# Recognition of a loop and helix on alanine racemase

An asparagine projected from a surface loop of alanine racemase from a Hydrogenedentes bacterium, between an arginine and a cysteine. That loop, a charged helix and several acidic residues formed the site for a 75-residue minibinder.

Target sequence: MQMASPTRAIVDLAAYSHNLSVVQRLIPRNCAIQAVVKADGYGHGAIPVARRAVEYGVEMLGVATVNEGIALREAGITAPILVLGQPPPDGLIAAVVHDLRLMISDTSAAERVGEHARRANKVLPIHCKIDSGMGRQGFDIDSVTAELEYLTRISNIDIEGIATHFPVADAPDDDFTLNQIRLFKQLLRQLDKIGIPYETAHAANSAAIINYPTSAFDMVRPGLMTYGVWPTGNRPEGVALHPALRWEARITLVKELEAGSSVGYGRTYKSENHMRAAVIPVGYADGYKYGLGNRADVLIRGKRCPVRGSVSMDQIVVDVSEVQNVSAGDTAVLVGTDGNEWISVEELAERAQTVPYDILTGIGPRVERVYVN

Starting binder sequence: MEESLEEFLERLAEKYIEAYGKNGIIRFLEWYLKLPKRGITVYPGEDEIVERDFKNEEEVEKFMELARKLIKELE

The two are predicted to dock like this:
């Protein structure tokens, strides 16, 4: 007999499809979508999410690593997959073997890919990443034209894409991002003038889709938006994202604590009054951030109930004094709606003093994923 | 008077050439031919959107023919 998991993340695939349709409405008609499904679909489960993206009709999937791409291929996904991070040398041959497009940042990697592809009797499409100010990955923008000209002579590779990335696109009307867009446009004009063959230019993540619509070029790489999380405080009027994640757990114990009782690991909360406490089997080992202790709420029977004390490895304590008829087995909502109340990923990120990405990708393997719609 | 598909393509090409040169419009038209849509919506310049709905599949096919012809002329 299988026992139901005490905690679970419910993933709404129809919400995911809706969010893709929002992206599609916000970008130019002739702009393609690369659905980013790295980090196990931002904690939602890469395979079911990627299948839904393909069914929706996205033109490409984005992953962070070769192993993430291989996992999608092994699940039967045949859509174009771009590995966004340049892998170590043995990853280059694995990408060729599994027909994964590579984001390439230097000529040495391109040469190795060409040699592996030649030996496999393949032509591998590559995307050349341009460092337009991020200082991390990419060809140096000052020398990239000459390097790309060289790459056109390498056998068995095809320059399919020219790409860059905007690290601060969440800040609207920002001079740094505006300058990156200008430099990238200037580069594309130069490449077109000298006749470098490429199919697509792409730069925009979720934040840039909203804050810098002219930076869409030929393809966008939405991640966060597709999971129903707002990448920026600037929210277009009349546009609604549907959160794809609900996170819930079942209460294991309800007990009465007398006034003056200490609560939780480290005794970081002391009740001034009599308190009814509920124990929830979710802790930082499950991804419920340590910083949420004494700072977050949980929804129980349609009411916000504060987390009291530090988050322990496997459990939290929640004040249910204001809630009638709470018992073991009742549902506690960590993320999602309950009656007229809701807790968003954005709210948890603010309370934990982190980013929504950290909340989502931190949800641990002990939390069962359940797919609906 | 309504803009013909020929006139629209001329306007689109003019904006693309101004922004990116002749290879820019060629690359865009090749992209369209690979992924044809029931219309065009693009930002070839900084602040200017260029857009046109195509009424039906016949207009898509006519635009594709015009696109192939223009690519040939520019090459």
């Amino acid at each position: 007999m299988q026992m139901a998991s005490p905690t679970r993340a419910i993933v709404d695939l129809a919400a995911y499809s809706h969010n893709l349709s929002v992206v599609q409405r916000l970008i130019p008609r002739n702009c393609a979508i690369q659905a980013v499904v790295k980090a196990d679909g931002y904690g939602h489960g890469a395979i079911p999410v990627a299948r839904r993206a393909v069914e929706y009709g996205v033109e490409m999937l984005g992953v962070a690593t070769v192993n993430e791409g291989i996992a999608l291929r092994e699940a039967g996904i045949t859509a174009p997959i771009l590995v966004l991070g340049q892998p170590p040398p043995d990853g280059l041959i694995a990408a060729v073997v599994h027909d994964l497009r590579l984001m390439i940042s230097d000529t040495s990697a391109a040469e190795r890919v060409g040699e592996h592809a030649r030996r496999a009797n393949k032509v591998l499409p590559i995307h050349c990443k341009i460092d337009s100010g991020m200082g991390r990955q990419g060809f140096d923008i000052d020398s990239v034209t000459a390097e790309l000209e060289y790459l056109t002579r390498i056998s068995n590779i095809d320059i399919e894409g020219i790409a860059t990335h905007f690290p601060v696109a969440d800040a609207p009307d920002d001079d740094f991002t505006l300058n990156q867009i200008r430099l990238f446009k200037q580069l594309l004009r130069q490449l077109d003038k000298i006749g470098i063959p490429y199919e697509t230019a792409h730069a925009a993540n979720s934040a840039a889709i909203i804050n810098y619509p002219t930076s869409a070029f030929d393809m966008v790489r939405p991640g966060l938006m597709t999971y129903g999380v707002w990448p920026t405080g600037n929210r277009p009027e009349g546009v609604a994202l549907h959160p794809a994640l609900r996170w819930e757990a079942r209460i294991t114990l309800v007990k009465e604590l007398e006034a003056g009782s200490s609560v939780g690991y480290g005794r970081t909360y002391k009740s001034e009054n009599h308190m009814r406490a509920a124990v929830i089997p979710v802790g930082y080992a499950d991804g419920y951030k340590y910083g949420l202790g004494n700072r977050a709420d949980v929804l129980i029977r349609g009411k916000r109930c504060p987390v009291r004390g530090s988050v322990s490895m496997d459990q939290i304590v929640v004040d249910v004094s204001e809630v009638q008829n709470v018992s073991a087995g009742d549902t506690a909502v960590l993320v999602g709606t309950d009656g007229n109340e809701w807790i968003s990923v954005e709210e948890l990120a603010e309370r934990a003093q982190t980013v929504p990405y950290d909340i989502l990708t931190g949800i641990g393997p002990r939390v069962e994923r359940v797919y609906v719609n | 008077m309504e803009e013909s598909l020929e006139e629209f393509l001329e306007r689109l090409a003019e904006k693309y050439i101004e922004a990116y040169g002749k290879n820019g419009i060629i690359r865009f038209l090749e992209w369209y031919l690979k992924l044809p849509k029931r219309g065009i919506t693009v930002y070839p310049g900084e602040d200017e959107i260029v857009e046109r709905d195509f009424k039906n599949e016949e207009e898509v096919e006519k635009f594709m023919e015009l696109a192939r012809k223009l690519i040939k002329e520019l090459e």

All structures and effects on binding described here were computed, not measured.

The asparagine was the target's N30. In the starting model, the binder's first strand ran beside it and its neighbours P28 and R29. The binder's second helix reached from N30 across to the target's D218, Y198 and D192, while its first helix met the target's L188 and R189. Each step made one or two swaps in the parent sequence, meaning the best design up to that point.

## The face around R189, D192 and D218

The first step was G24L, which, from what the model said, likely diminished binding greatly. The glycine, in the binder's second helix, had only grazed the target's D192. Leucine rested against that aspartate and hydrogen-bonded to it through the backbone, while the binder's T41 and E51 gained polar contacts with the target's R29. However, the binder's Y20 left the target's L188, and its R27 lost a hydrogen bond to the target's Y198. The extra bulk may have shifted the helices out of a better fit. The swap was dropped.

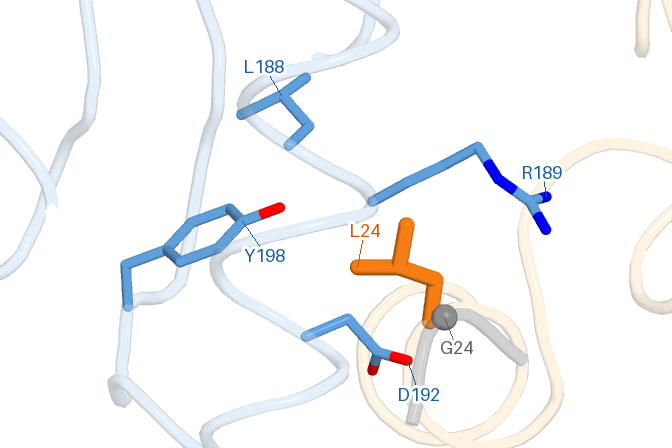
G24L is shown with target residues L188, R189, D192 and Y198, with the old residue in gray, the new in orange and the target's in blue. These views use one predicted model apiece and draw its polar contacts as dashes; a bond that most other predictions lack is treated as absent in the text.

The next step, W31F/G45D, improved predicted binding. In the second helix, phenylalanine kept the tryptophan's contacts with the target's A32, T200 and D218 but, lacking a ring NH, gave up the hydrogen bond to the N30 backbone. In a binder loop, G45 had scarcely reached the target's K185, whereas aspartate formed a salt bridge with the target's R189. The backbone of the binder's P44 also bonded to that arginine. The new charge pair was a plausible source of the gain, although neither swap was tried alone. Both entered the parent sequence.

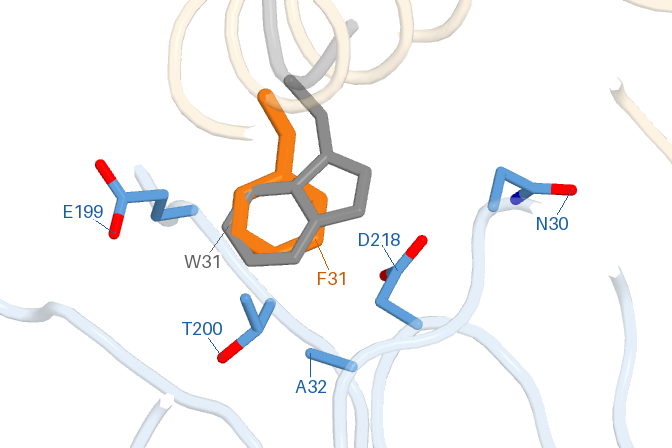
W31F is shown among target residues N30, A32, E199, T200 and D218.

For the D45T variant, modelled binding to the target probably deteriorated sharply. Threonine made no lasting contact, and both the salt bridge and the P44 backbone bond to the target's R189 disappeared. This suggested that the loop needed a negative charge to engage the arginine, and that a neutral hydroxyl was no substitute. D45 stayed.

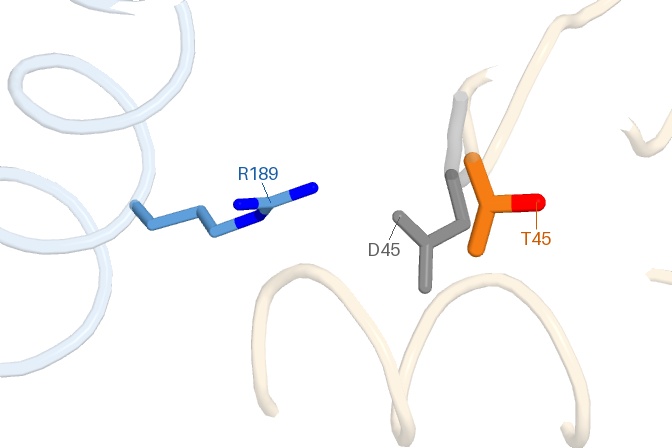
D45T is shown beside the target's R189.

## The loop facing R29, N30 and E59

In the modelled complex, K37M/G39D was a strongly affinity-reducing change. The binder's loop residue K37 had lain along the target's R29 and N30 and paired with its E59, while G39, in the first strand, had lightly brushed R29 and N30. The variant could not be placed reliably on the target. Methionine removed a positive charge, and aspartate added a side chain where there may have been little room, so either could have been responsible. Neither was kept.

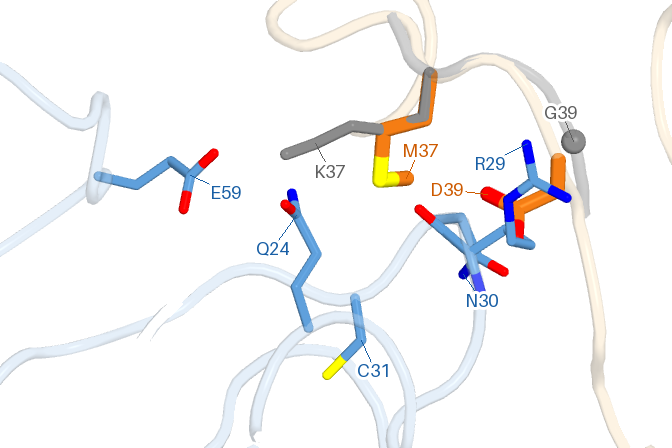
K37M/G39D is overlaid on the parent's pose, with target residues Q24, R29, N30, C31 and E59.

By the model's account, L35Y likely had no appreciable effect on binding. Tyrosine leaned on the target's E59 from the binder's loop, as leucine had. The binder's G39 gained a main-chain hydrogen bond with the target's N30, and its D53 settled against R29, but these additions brought no clear advantage. The parent sequence remained as it was.

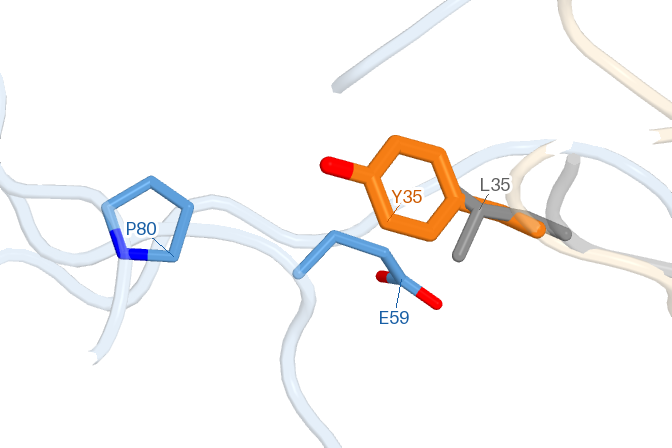
L35Y is shown with target residues E59 and P80.

## The second helix and first strand

R27L/F31Y severely weakened predicted binding. From the binder's second helix, R27 had formed salt bridges with the target's D192 and D218 and hydrogen bonds with Y198 and the backbone of E199. The binder's F31 had covered the target's A32, T200 and D218. No dependable bound arrangement emerged for the variant. Leucine could supply none of the arginine's polar interactions with this acidic patch, which made it the likelier cause, though the added hydroxyl at position 31 could not be excluded. The pair was discarded.

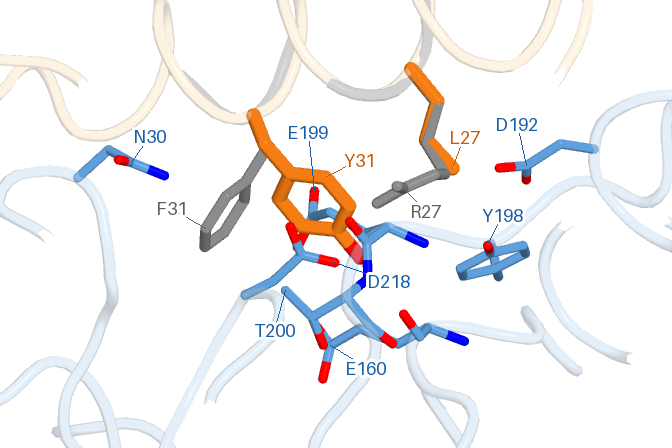
R27L/F31Y is overlaid on the parent's pose, with target residues including D192, Y198, E199, T200 and D218.

With I40A, computed binding probably deteriorated by a wide margin. This isoleucine in the first strand had made only glancing contact with the target's R29 and N30, yet the alanine variant had no well-defined position on the target. Direct contacts did not explain the loss. Branched side chains generally favor strands, so I40 may have supported the binder's own shape beside the target loop. It was retained.

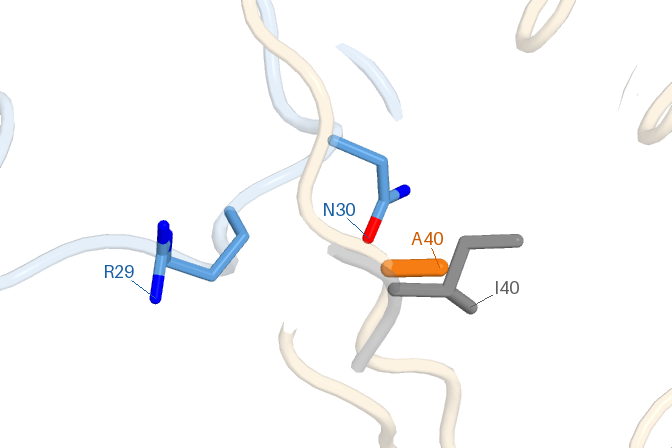
I40A is overlaid on the parent's pose beside target residues R29 and N30.

For the binder in complex with the target, E30K/E75Q was predicted to be an affinity-enhancing change. Neither position 30, in the second helix, nor position 75, at the binder's C terminus, held a steady target contact before or after. The only contact change was the loss of the bond from the binder's P44 backbone to the target's R189, which hardly explained a gain. Both swaps made the binder less negative, perhaps suiting the site's acidic residues at a distance. They were carried forward together.

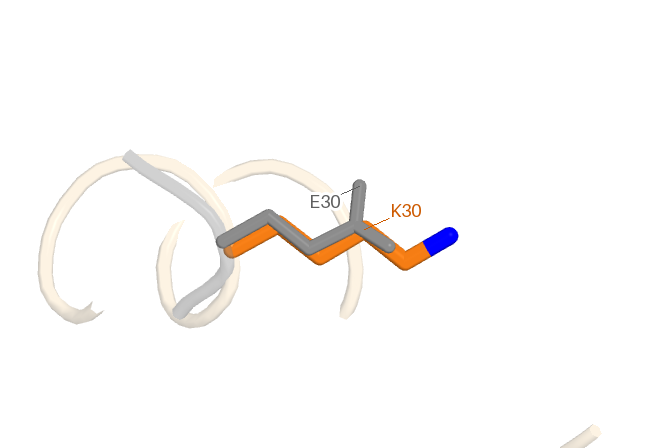
E30K is shown with no target residue near enough to be drawn.

## The flanks at L188 and E59

The model indicated that Y20L likely diminished binding. In the binder's first helix, the tyrosine had spread across the target's K185, L188 and R189, whereas leucine reached only R189. A broad ring apparently covered the target's leucine and the hydrocarbon stems of its basic neighbours better than the shorter side chain did. Y20 was kept.

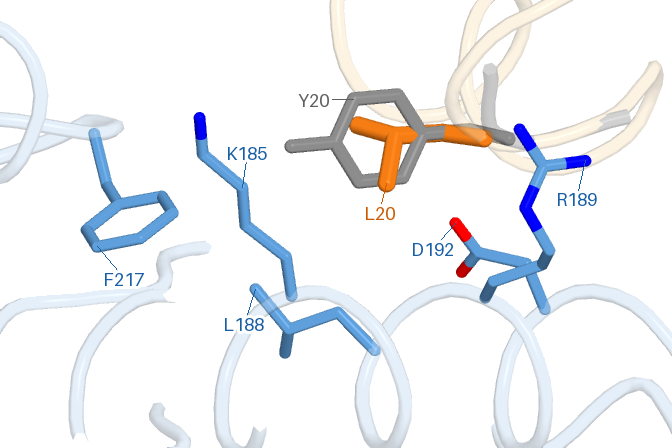
Y20L is shown with target residues K185, L188, R189, D192 and F217.

L35Y, tried again in the parent sequence that now carried E30K/E75Q, improved predicted binding. Leucine and tyrosine once more both lay against the target's E59, so the contacts offered no explanation. Because the same swap had earlier been neutral, its benefit may have depended on the surrounding sequence or reflected variation between predictions. Y35 joined the parent sequence.

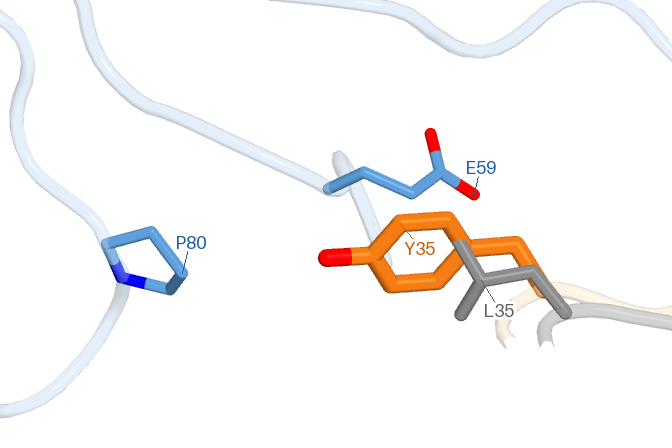
L35Y is shown next to the target's E59 and P80.

## The surroundings of N30

For the P36N/T41S variant, binding probably deteriorated, according to the calculation. Binder loop position 36 made no stable target contact in either form. In the strand, serine preserved the threonine's contact with the target's P28 and its backbone bond to N30. Nearby, the binder's F31 drew away from the target's A32 and E199, while Y35 came to touch A32. Losing a rigid proline or a branched threonine may have loosened this segment, but the effects could not be separated. Both swaps were set aside.

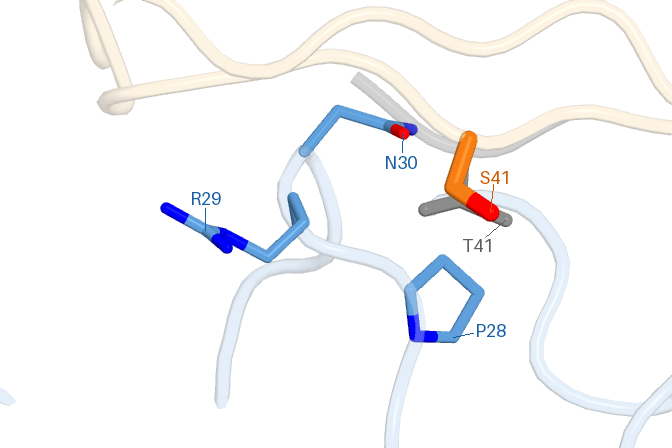
T41S is shown with target residues P28, R29 and N30.

In the computed complex, F28K/K37R was a markedly affinity-reducing change. The binder's F28 had rested against the target's N30, whereas lysine at this second-helix position paired with the target's D218. Arginine at binder position 37 kept the E59 salt bridge and the N30 contact, exchanged R29 for A32, and bonded to the N30 backbone. The binder's Y32 and T41 also gained contacts with N30. Against this, the main-chain bond between the binder's G39 and N30 broke, its Y20 left the target's L188, and its N23 lost a bond to the D192 backbone. The new contacts seemed to come at the expense of the overall fit, and the parent sequence stood.

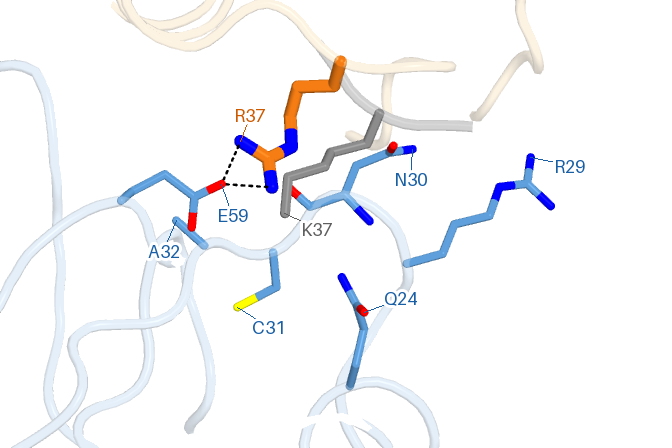
K37R is shown with target residues Q24, R29, N30, C31, A32 and E59.

From what the model said, F28A/R52L likely diminished binding substantially. Alanine lost the ring's contact with the target's N30. In the binder's second strand, R52 had had no regular partner on the target, and leucine only skimmed R29. The binder's F31 parted from the target's E199, and the Y20 contact with L188 and the G39 bond to N30 vanished again. Those shared losses suggested that F28 helped seat the binder, although it was never changed alone. Neither swap was adopted.

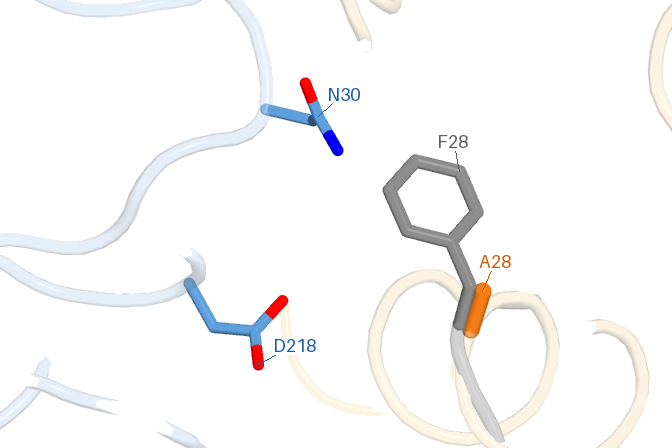
F28A is shown with target residues N30 and D218.

K37Q greatly weakened predicted binding. Glutamine still touched the target's N30 but lost the lysine's contact with R29 and its salt bridge to E59, and the binder's G39 no longer bonded to the N30 backbone. A long, positive side chain appeared to tether this binder loop and keep the adjoining strand aligned. That reading fitted K37M/G39D as well, while F28K/K37R showed that keeping the charge was no guarantee. K37 remained.

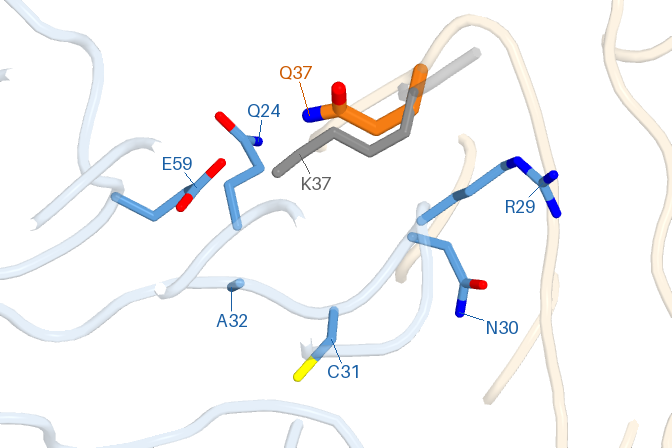
K37Q is shown with target residues Q24, R29, N30, C31, A32 and E59.

## The interface as a whole

The best design carried E30K/W31F/L35Y/G45D/E75Q. It was predicted to bind far better than the starting design, and its interface was modelled with confidence.

Final binder sequence: MEESLEEFLERLAEKYIEAYGKNGIIRFLKFYLKYPKRGITVYPDEDEIVERDFKNEEEVEKFMELARKLIKELQ

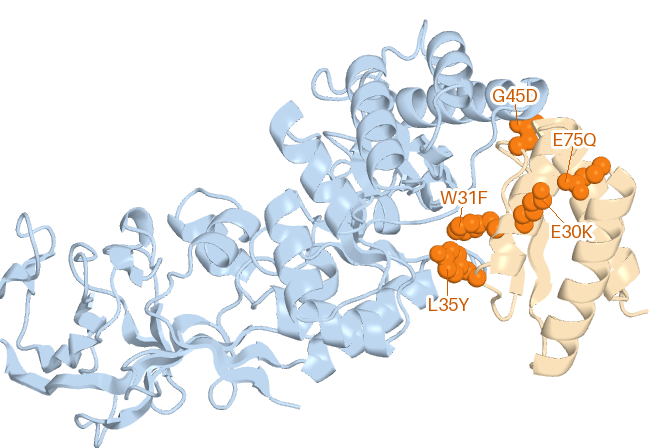
The whole final complex is shown with the target in pale blue, the binder in pale orange and the side chains that differ from the start as orange spheres.

The predictions favored a binder that met this target's charges with opposite ones: lysine at binder position 37 for E59, aspartate at 45 near R189 and, on the evidence of a paired swap, arginine at 27 for D192 and its neighbours. The D45 salt bridge was not among the final model's contacts, so its lasting role was less certain. A less negative binder surface away from the interface also appeared helpful.

Between the charges, the predictions favored aromatic rings, with the binder's Y20 on the target's L188 and R189, F28 against N30, F31 over A32 and T200 and, less consistently, Y35 beside E59. They also favored leaving the binder's P36, G39, I40 and T41 intact, with the strand's backbone bonded to the target's N30. The changes to avoid were added bulk at binder position 24, smaller side chains at 20 or 40, loss of the ring at 28, and neutral replacements at 27, 37 or 45. New contacts were a poor guide to predicted affinity when they displaced established ones.